The starting design is a nanobody directed at NirD, the small subunit of nitrite reductase from Actinomycetes.

Target sequence: MSRWVPVCRYDQLEVERGSAALVEGEQIALYRLPDGSVHALHNRDPFSRAYVMARGIVGSFGGTPYVASPMHKQGFSLATGQCLDDAETAVKVYPVRISDGVVHVAWEGSP

Starting nanobody: DVQLVESGGGLVQAGGSLRLSCAASGFTISNYVMYWGRQAPGKGREWVSGIQINAENTAYAKSVKGRFTISRDNAKNTLYLQMNNLKPEDTALYYCARLKSEDSSRFYWGQGTQVTVSS

Here is the predicted structure of the unmutated complex.
């Protein structure tokens, strides 16, 4: 069962910069894009196992929004979490909703 | 007992179309990001497409964007891949996937369905 968890104010997010947040005991990376959308990934880099995805470089090439991990420079789709260079790796993504200036993520845990 | 069963593959001439299906059981597909991948003979696996829990968010490999469309039918718990304007280089075993956990790079994979595109 999913519920919407408030995380931060929208205006606290810098465009094309990642921000780390602790949500229900897990670290989540949040990214605000120039089109106003916000994306959320699990903060753990699946290759290095370090919690560094929020420090990644956000990009958009050929219309595909992605983030490149700072550790190994692998790119991940911000829409789906797919690793662009490895068909056996993805990072979990979380649905995001913005309501009254507050960013929420959908969380799978029981209330 | 997560299971993913692909179907709809076959032999088709270049320029043709196919629609692949992936029937899921043991979980509700609308609660997960779902993926299509493929593996051509003698090559590594590659991602083809993904669809987020919010079905409005999709991603495609550059080589298929504009020709392939990922979708799902939540009532049937089934993922689809509509493949148009097929090319010989699309020949591959196509499989659907779901991530096992949020901090893992391991997946549930289907057995795959073969697509063969003749020139």

Residues are numbered sequentially along each chain, not by an antibody scheme. The nanobody sits mainly on target loops between A79 and P95. Its CDR1 and CDR2 gather around target T80 and Q82, while CDR3 lies along target E88 to K92. From the framework, W47 rests on target Q82 and R45 forms a salt bridge with target E88.

All structures and outcomes here are computed predictions, unconfirmed by experiment. Each variant changes one nanobody residue in the parent sequence, the best design so far.

## L99R

L99 in CDR3 only grazes target A90, V91 and K92. L99R is a predicted loss for binding. The variant has no reliable pose, but a long, charged side chain may fit poorly beside target K92.

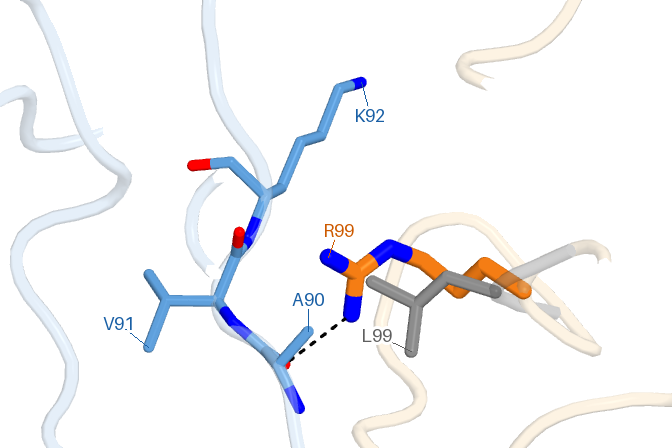
L99R is shown near target A90, V91 and K92, with the old side chain gray, the new one orange and target residues blue. Here and below, any dashes link polar atoms that lie close in one sampled model; a bond that most other predictions lack is treated as absent in the text.

## N57D

N57 in CDR2 lightly touches target A79 and T80. Against the parent sequence, the N57D variant is expected to bind far more weakly. It cannot be placed with confidence, and the original light contacts do not explain so large an effect.

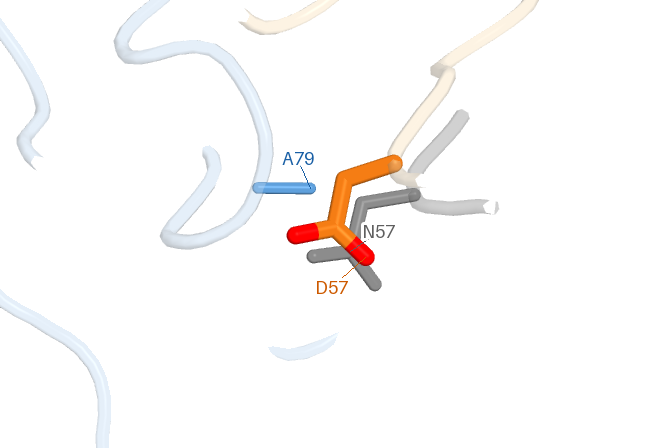
N57D is shown beside target A79.

## G50S

G50 in CDR2 hydrogen-bonds through its backbone to target Q82. By the model's reckoning, G50S makes a much weaker binder than the parent sequence. No dependable pose emerges, perhaps because even a small side chain crowds this spot.

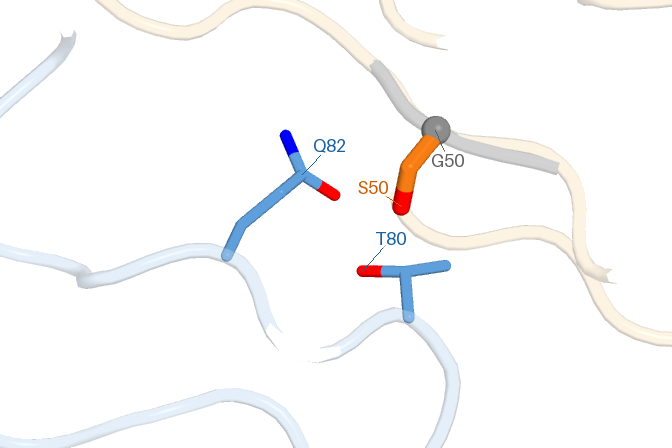
G50S is overlaid on the parent's pose, near target T80 and Q82.

## I53L

I53 in CDR2 rests against target P95. I53L is predicted to be binding-neutral and is not kept. Leucine makes the same contact, although nanobody E102 leaves target K92. Either hydrophobic shape seems to suit the proline ring.

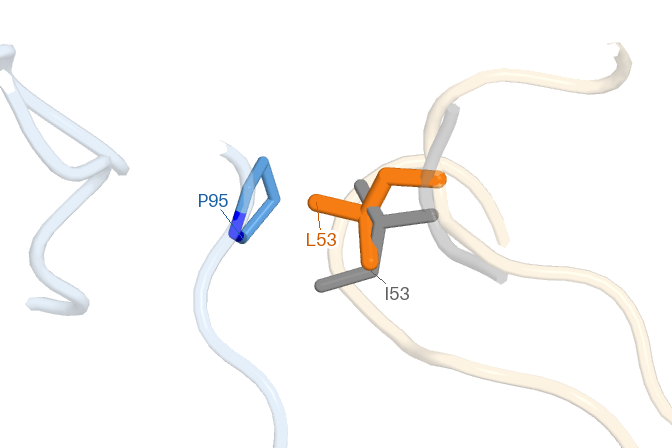
I53L is shown beside target P95.

## A59D

A59 in CDR2 lies against target T80. Compared with the parent sequence, the A59D variant is predicted to bind tighter, and it becomes the new parent.

Aspartate keeps that contact and hydrogen-bonds to target S77 and T80, whose hydroxyls are natural partners for a carboxylate. This probably outweighs the loss of hydrogen bonds from nanobody G50 to target Q82 and from nanobody W47 to the backbone of target D86 and T89. W47 also gains contact with target L84.

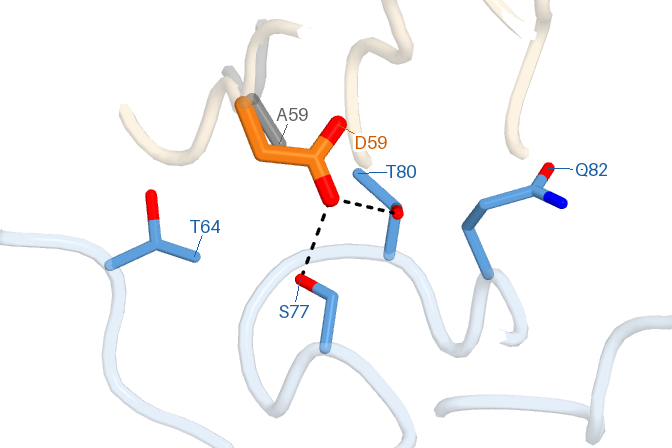
A59D is shown with target T64, S77, T80 and Q82.

## S105I

S105 in CDR3 brushes target P46 and E88 to A90. The model rates S105I a weaker binder than the parent sequence. Isoleucine settles against target P46, but a branched, nonpolar group may be a poor neighbor for the polar backbone nearby.

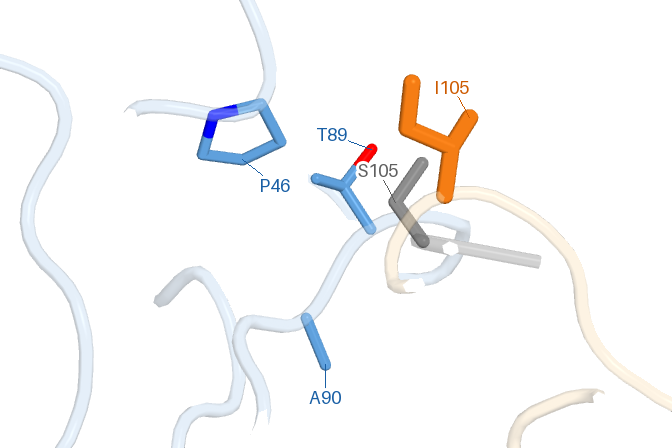
S105I is shown with target P46, T89 and A90.

## G50Y

Nanobody G50 now only skims target T80. G50Y is a large predicted loss for binding, leaving no trustworthy pose. Since serine and tyrosine both fare badly, the position probably needs glycine's small size or backbone freedom.

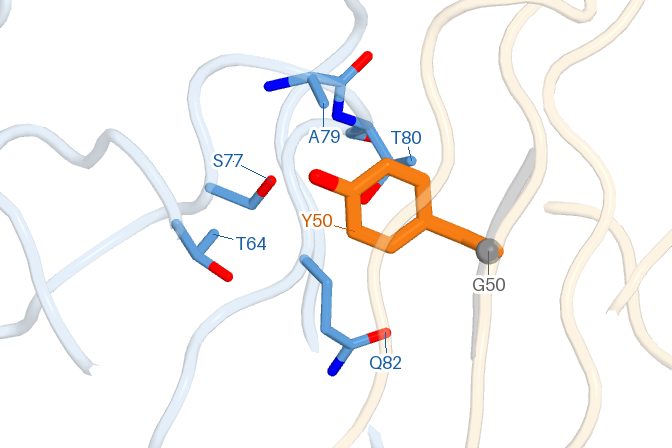
G50Y is overlaid on the parent's pose, near target S77, T80 and Q82.

## Q52M

Q52 in CDR2 hydrogen-bonds to the backbone of target A79 and leans on target V93. Relative to the parent sequence, the Q52M variant is computed to bind far more weakly. Its placement is uncertain. Methionine has similar reach but cannot donate a hydrogen bond, which suggests that the amide matters.

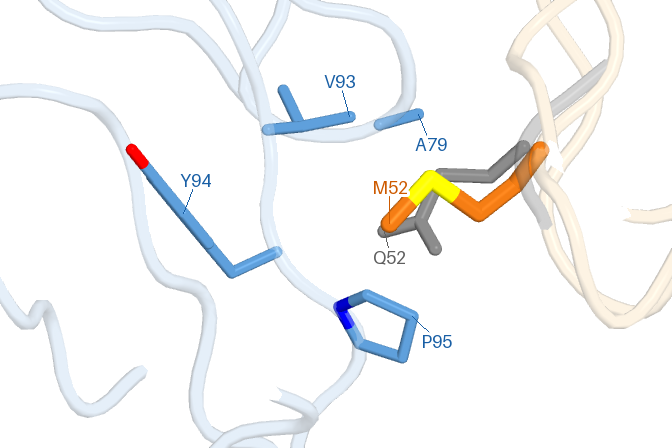
Q52M is shown with target A79, V93, Y94 and P95.

## D59S

Nanobody D59 hydrogen-bonds to target S77 and T80. In the model's estimate, D59S gives a much weaker binder than the parent sequence, with no reliable pose. Short, neutral serine probably cannot replace the carboxylate, though that does not explain why the earlier alanine supports a pose.

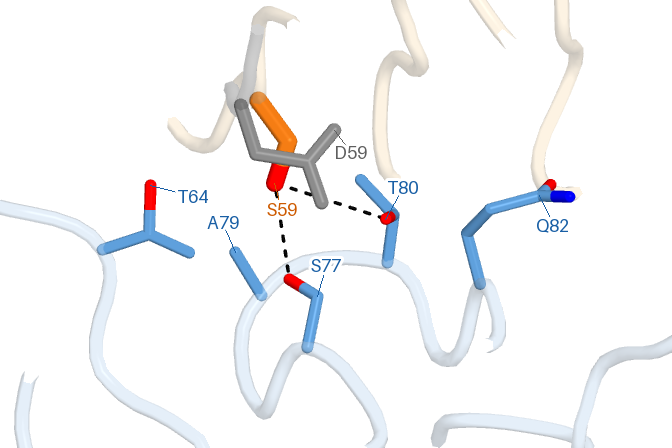
D59S is shown with target T64, S77 and T80.

## T58F

T58 in CDR2 makes only glancing contact with target A79. T58F is computed to be binding-neutral, so threonine stays. Even the large ring merely brushes target A79 and T80, suggesting a peripheral position.

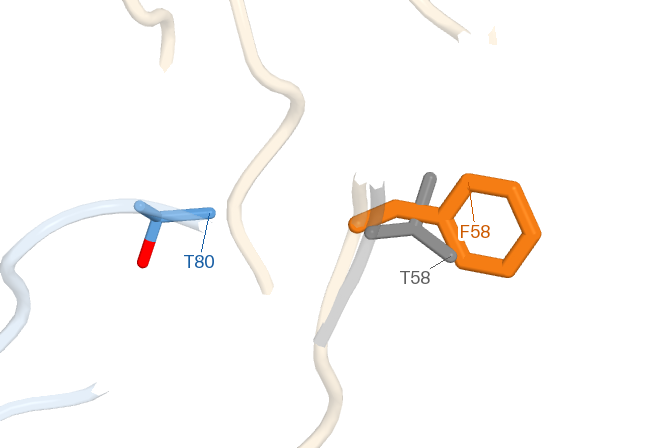
T58F is shown beside target T80.

## E102Q

E102 in CDR3 forms a salt bridge with target K92 in the current parent. The E102Q variant and the parent sequence are expected to bind about equally, and glutamate stays. Glutamine still lies against the lysine, so the charge pair apparently adds little.

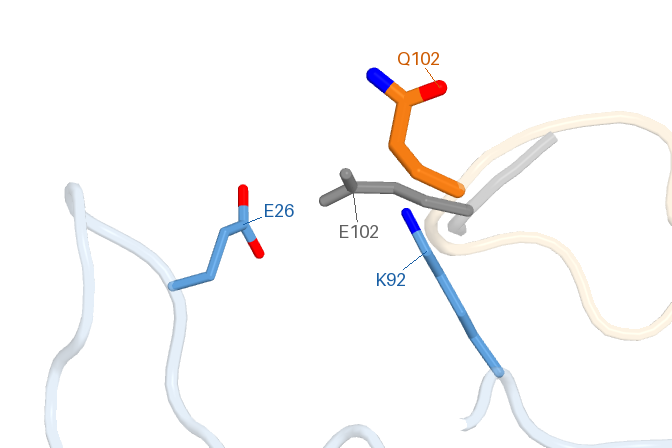
E102Q is shown with target E26 and K92.

## L99D

Nanobody L99 now rests on target A90. By the model's reckoning, L99D makes a far weaker binder than the parent sequence. Aspartate holds no steady target contact, nanobody Y35 leaves target A90, and nanobody E102 loses its salt bridge. Together with L99R, this points to a hydrophobic site that disfavors either charge.

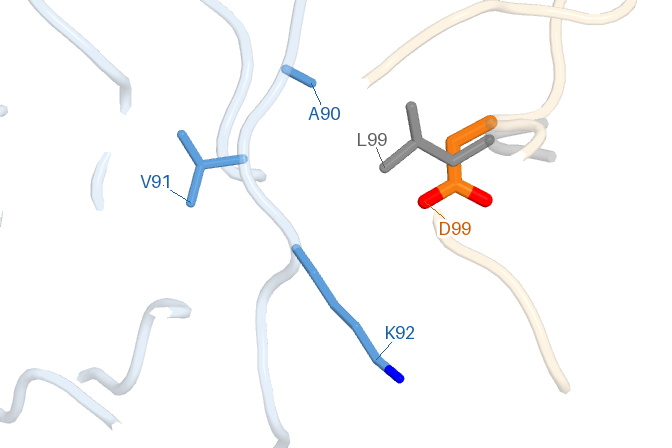
L99D is shown with target A90, V91 and K92.

## S105N

Nanobody S105 still only grazes target P46 and E88 to A90. S105N is a predicted gain for binding and is carried forward.

Asparagine rests on target P46 and hydrogen-bonds to the backbone of target A90 through both its own backbone and its side chain. Neighboring nanobody R106 gains hydrogen bonds to target T89 and the backbone of target E88. The amide seems to anchor the loop in a way isoleucine cannot.

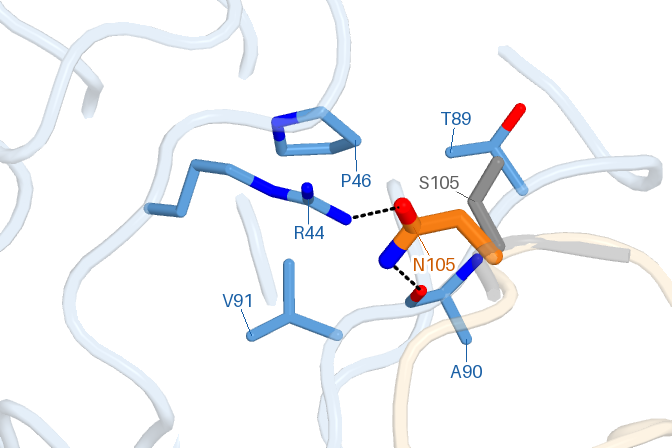
S105N is shown with target P46, T89, A90 and V91.

## Y35R

Y35 in CDR1 hydrogen-bonds to the backbone of target T80 and presses against target Q82 and A90. Set against the parent sequence, the Y35R variant is predicted to bind more weakly. Arginine keeps the backbone bond and adds one to target Q82, but the ring's packing disappears, as does nanobody N105's hold on target P46 and A90. Hydrogen bonding alone apparently cannot replace the ring.

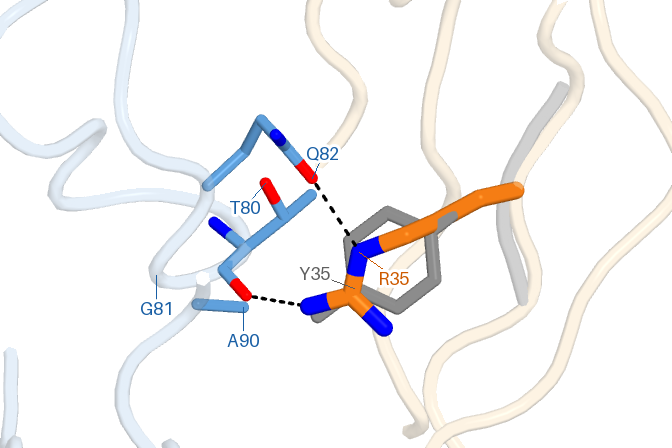
Y35R is shown with target T80, G81, Q82 and A90.

## Y35S

The same nanobody tyrosine spans target T80, Q82 and A90. The model judges Y35S a much weaker binder than the parent sequence. Serine scarcely reaches target Q82, and nanobody D59 loses target T80 while gaining a hydrogen bond to target T64. Losing both the packing and the backbone bond may explain why serine costs more than arginine.

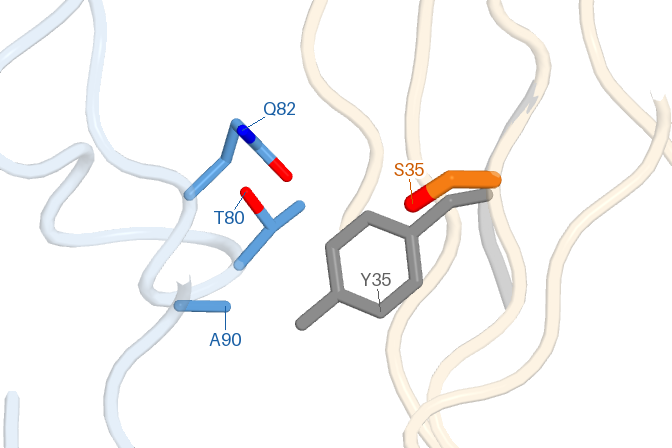
Y35S is shown with target T80, Q82 and A90.

## N105D

Nanobody N105 contacts target P46 and bonds to the backbone of target A90. N105D is a large predicted loss for binding. Only faint contacts remain at this position, and nanobody R106 loses its bond to the backbone of target E88. Aspartate has nearly the same shape but lacks the amide's hydrogen-bond donor, which a backbone carbonyl here probably needs.

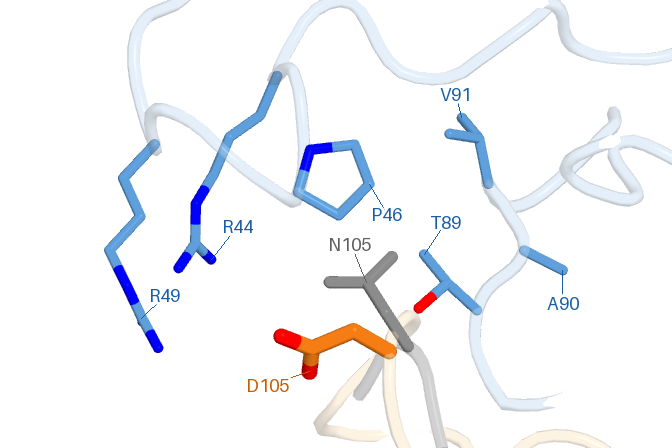
N105D is shown with target R44, P46, T89 and A90.

## F107L

F107 in CDR3 lies across target E88, T89 and A90. Compared with the parent sequence, the F107L variant is expected to bind tighter, and the change is kept.

Leucine nestles against target E88, and their backbones form a hydrogen bond. Nanobody R106 trades its bond to that target backbone for a salt bridge with target D86, while nanobody E102 leaves target K92. The smaller side chain may let the two backbones approach more closely.

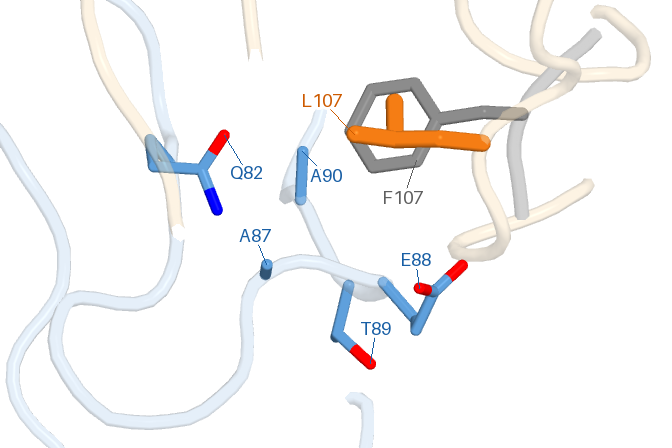
F107L is shown with target A87, E88, T89 and A90.

## N105R

Nanobody N105 retains its contacts with target P46 and A90 in the new parent. By the model's reckoning, N105R makes a far weaker binder than the parent sequence.

Arginine touches target P46, F47 and T89 and keeps the backbone pairing with target A90, but the side-chain hydrogen bond is gone. Nanobody R106 also loses target D86, E88 and T89, suggesting that the extra bulk disturbs the loop.

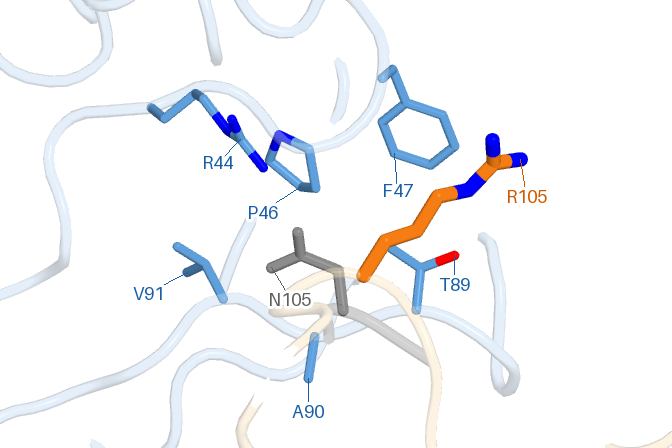
N105R is shown with target P46, F47, T89 and A90.

## The resulting design

The best design carries A59D, S105N and F107L. It has a confidently modelled interface and is predicted to bind far better than the starting nanobody.

Final nanobody: DVQLVESGGGLVQAGGSLRLSCAASGFTISNYVMYWGRQAPGKGREWVSGIQINAENTDYAKSVKGRFTISRDNAKNTLYLQMNNLKPEDTALYYCARLKSEDSNRLYWGQGTQVTVSS

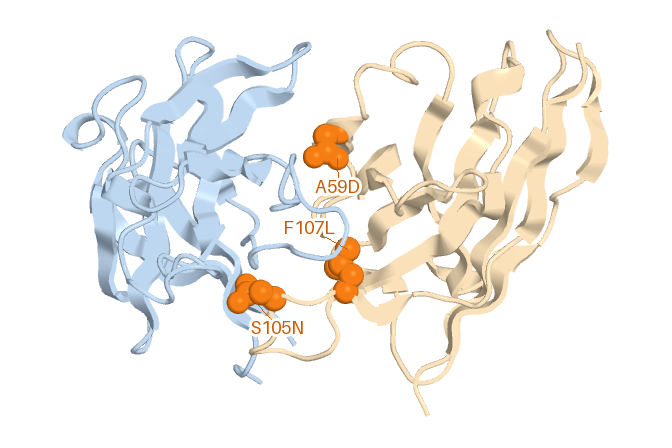
The whole complex shows the target in pale blue and the nanobody in pale orange, with the A59D, S105N and F107L side chains as orange spheres.

The predictions favor a binder that satisfies the hydroxyls and backbone groups of NirD's loops. Around target S77 to Q82, that means nanobody D59 accepting hydrogen bonds, Q52 donating one, and Y35 supplying both a hydroxyl and a ring. Along target D86 to A90, it means a compact amide at nanobody position 105, with R106 and L107 holding the adjoining stretch. Nanobody W47, I53 and L99 provide hydrophobic packing, while framework R45 and W109 engage target E88.

On the nanobody, the predictions tolerate the changes tried at 53, 58 and 102. They disfavor adding a side chain at 50, a charge at 99, methionine at 52, aspartate at 57, serine at 59, and removing the ring at 35. At 105, they argue against hydrophobic, acidic or long basic side chains, and favor an amide that reaches the target backbone without displacing its neighbors.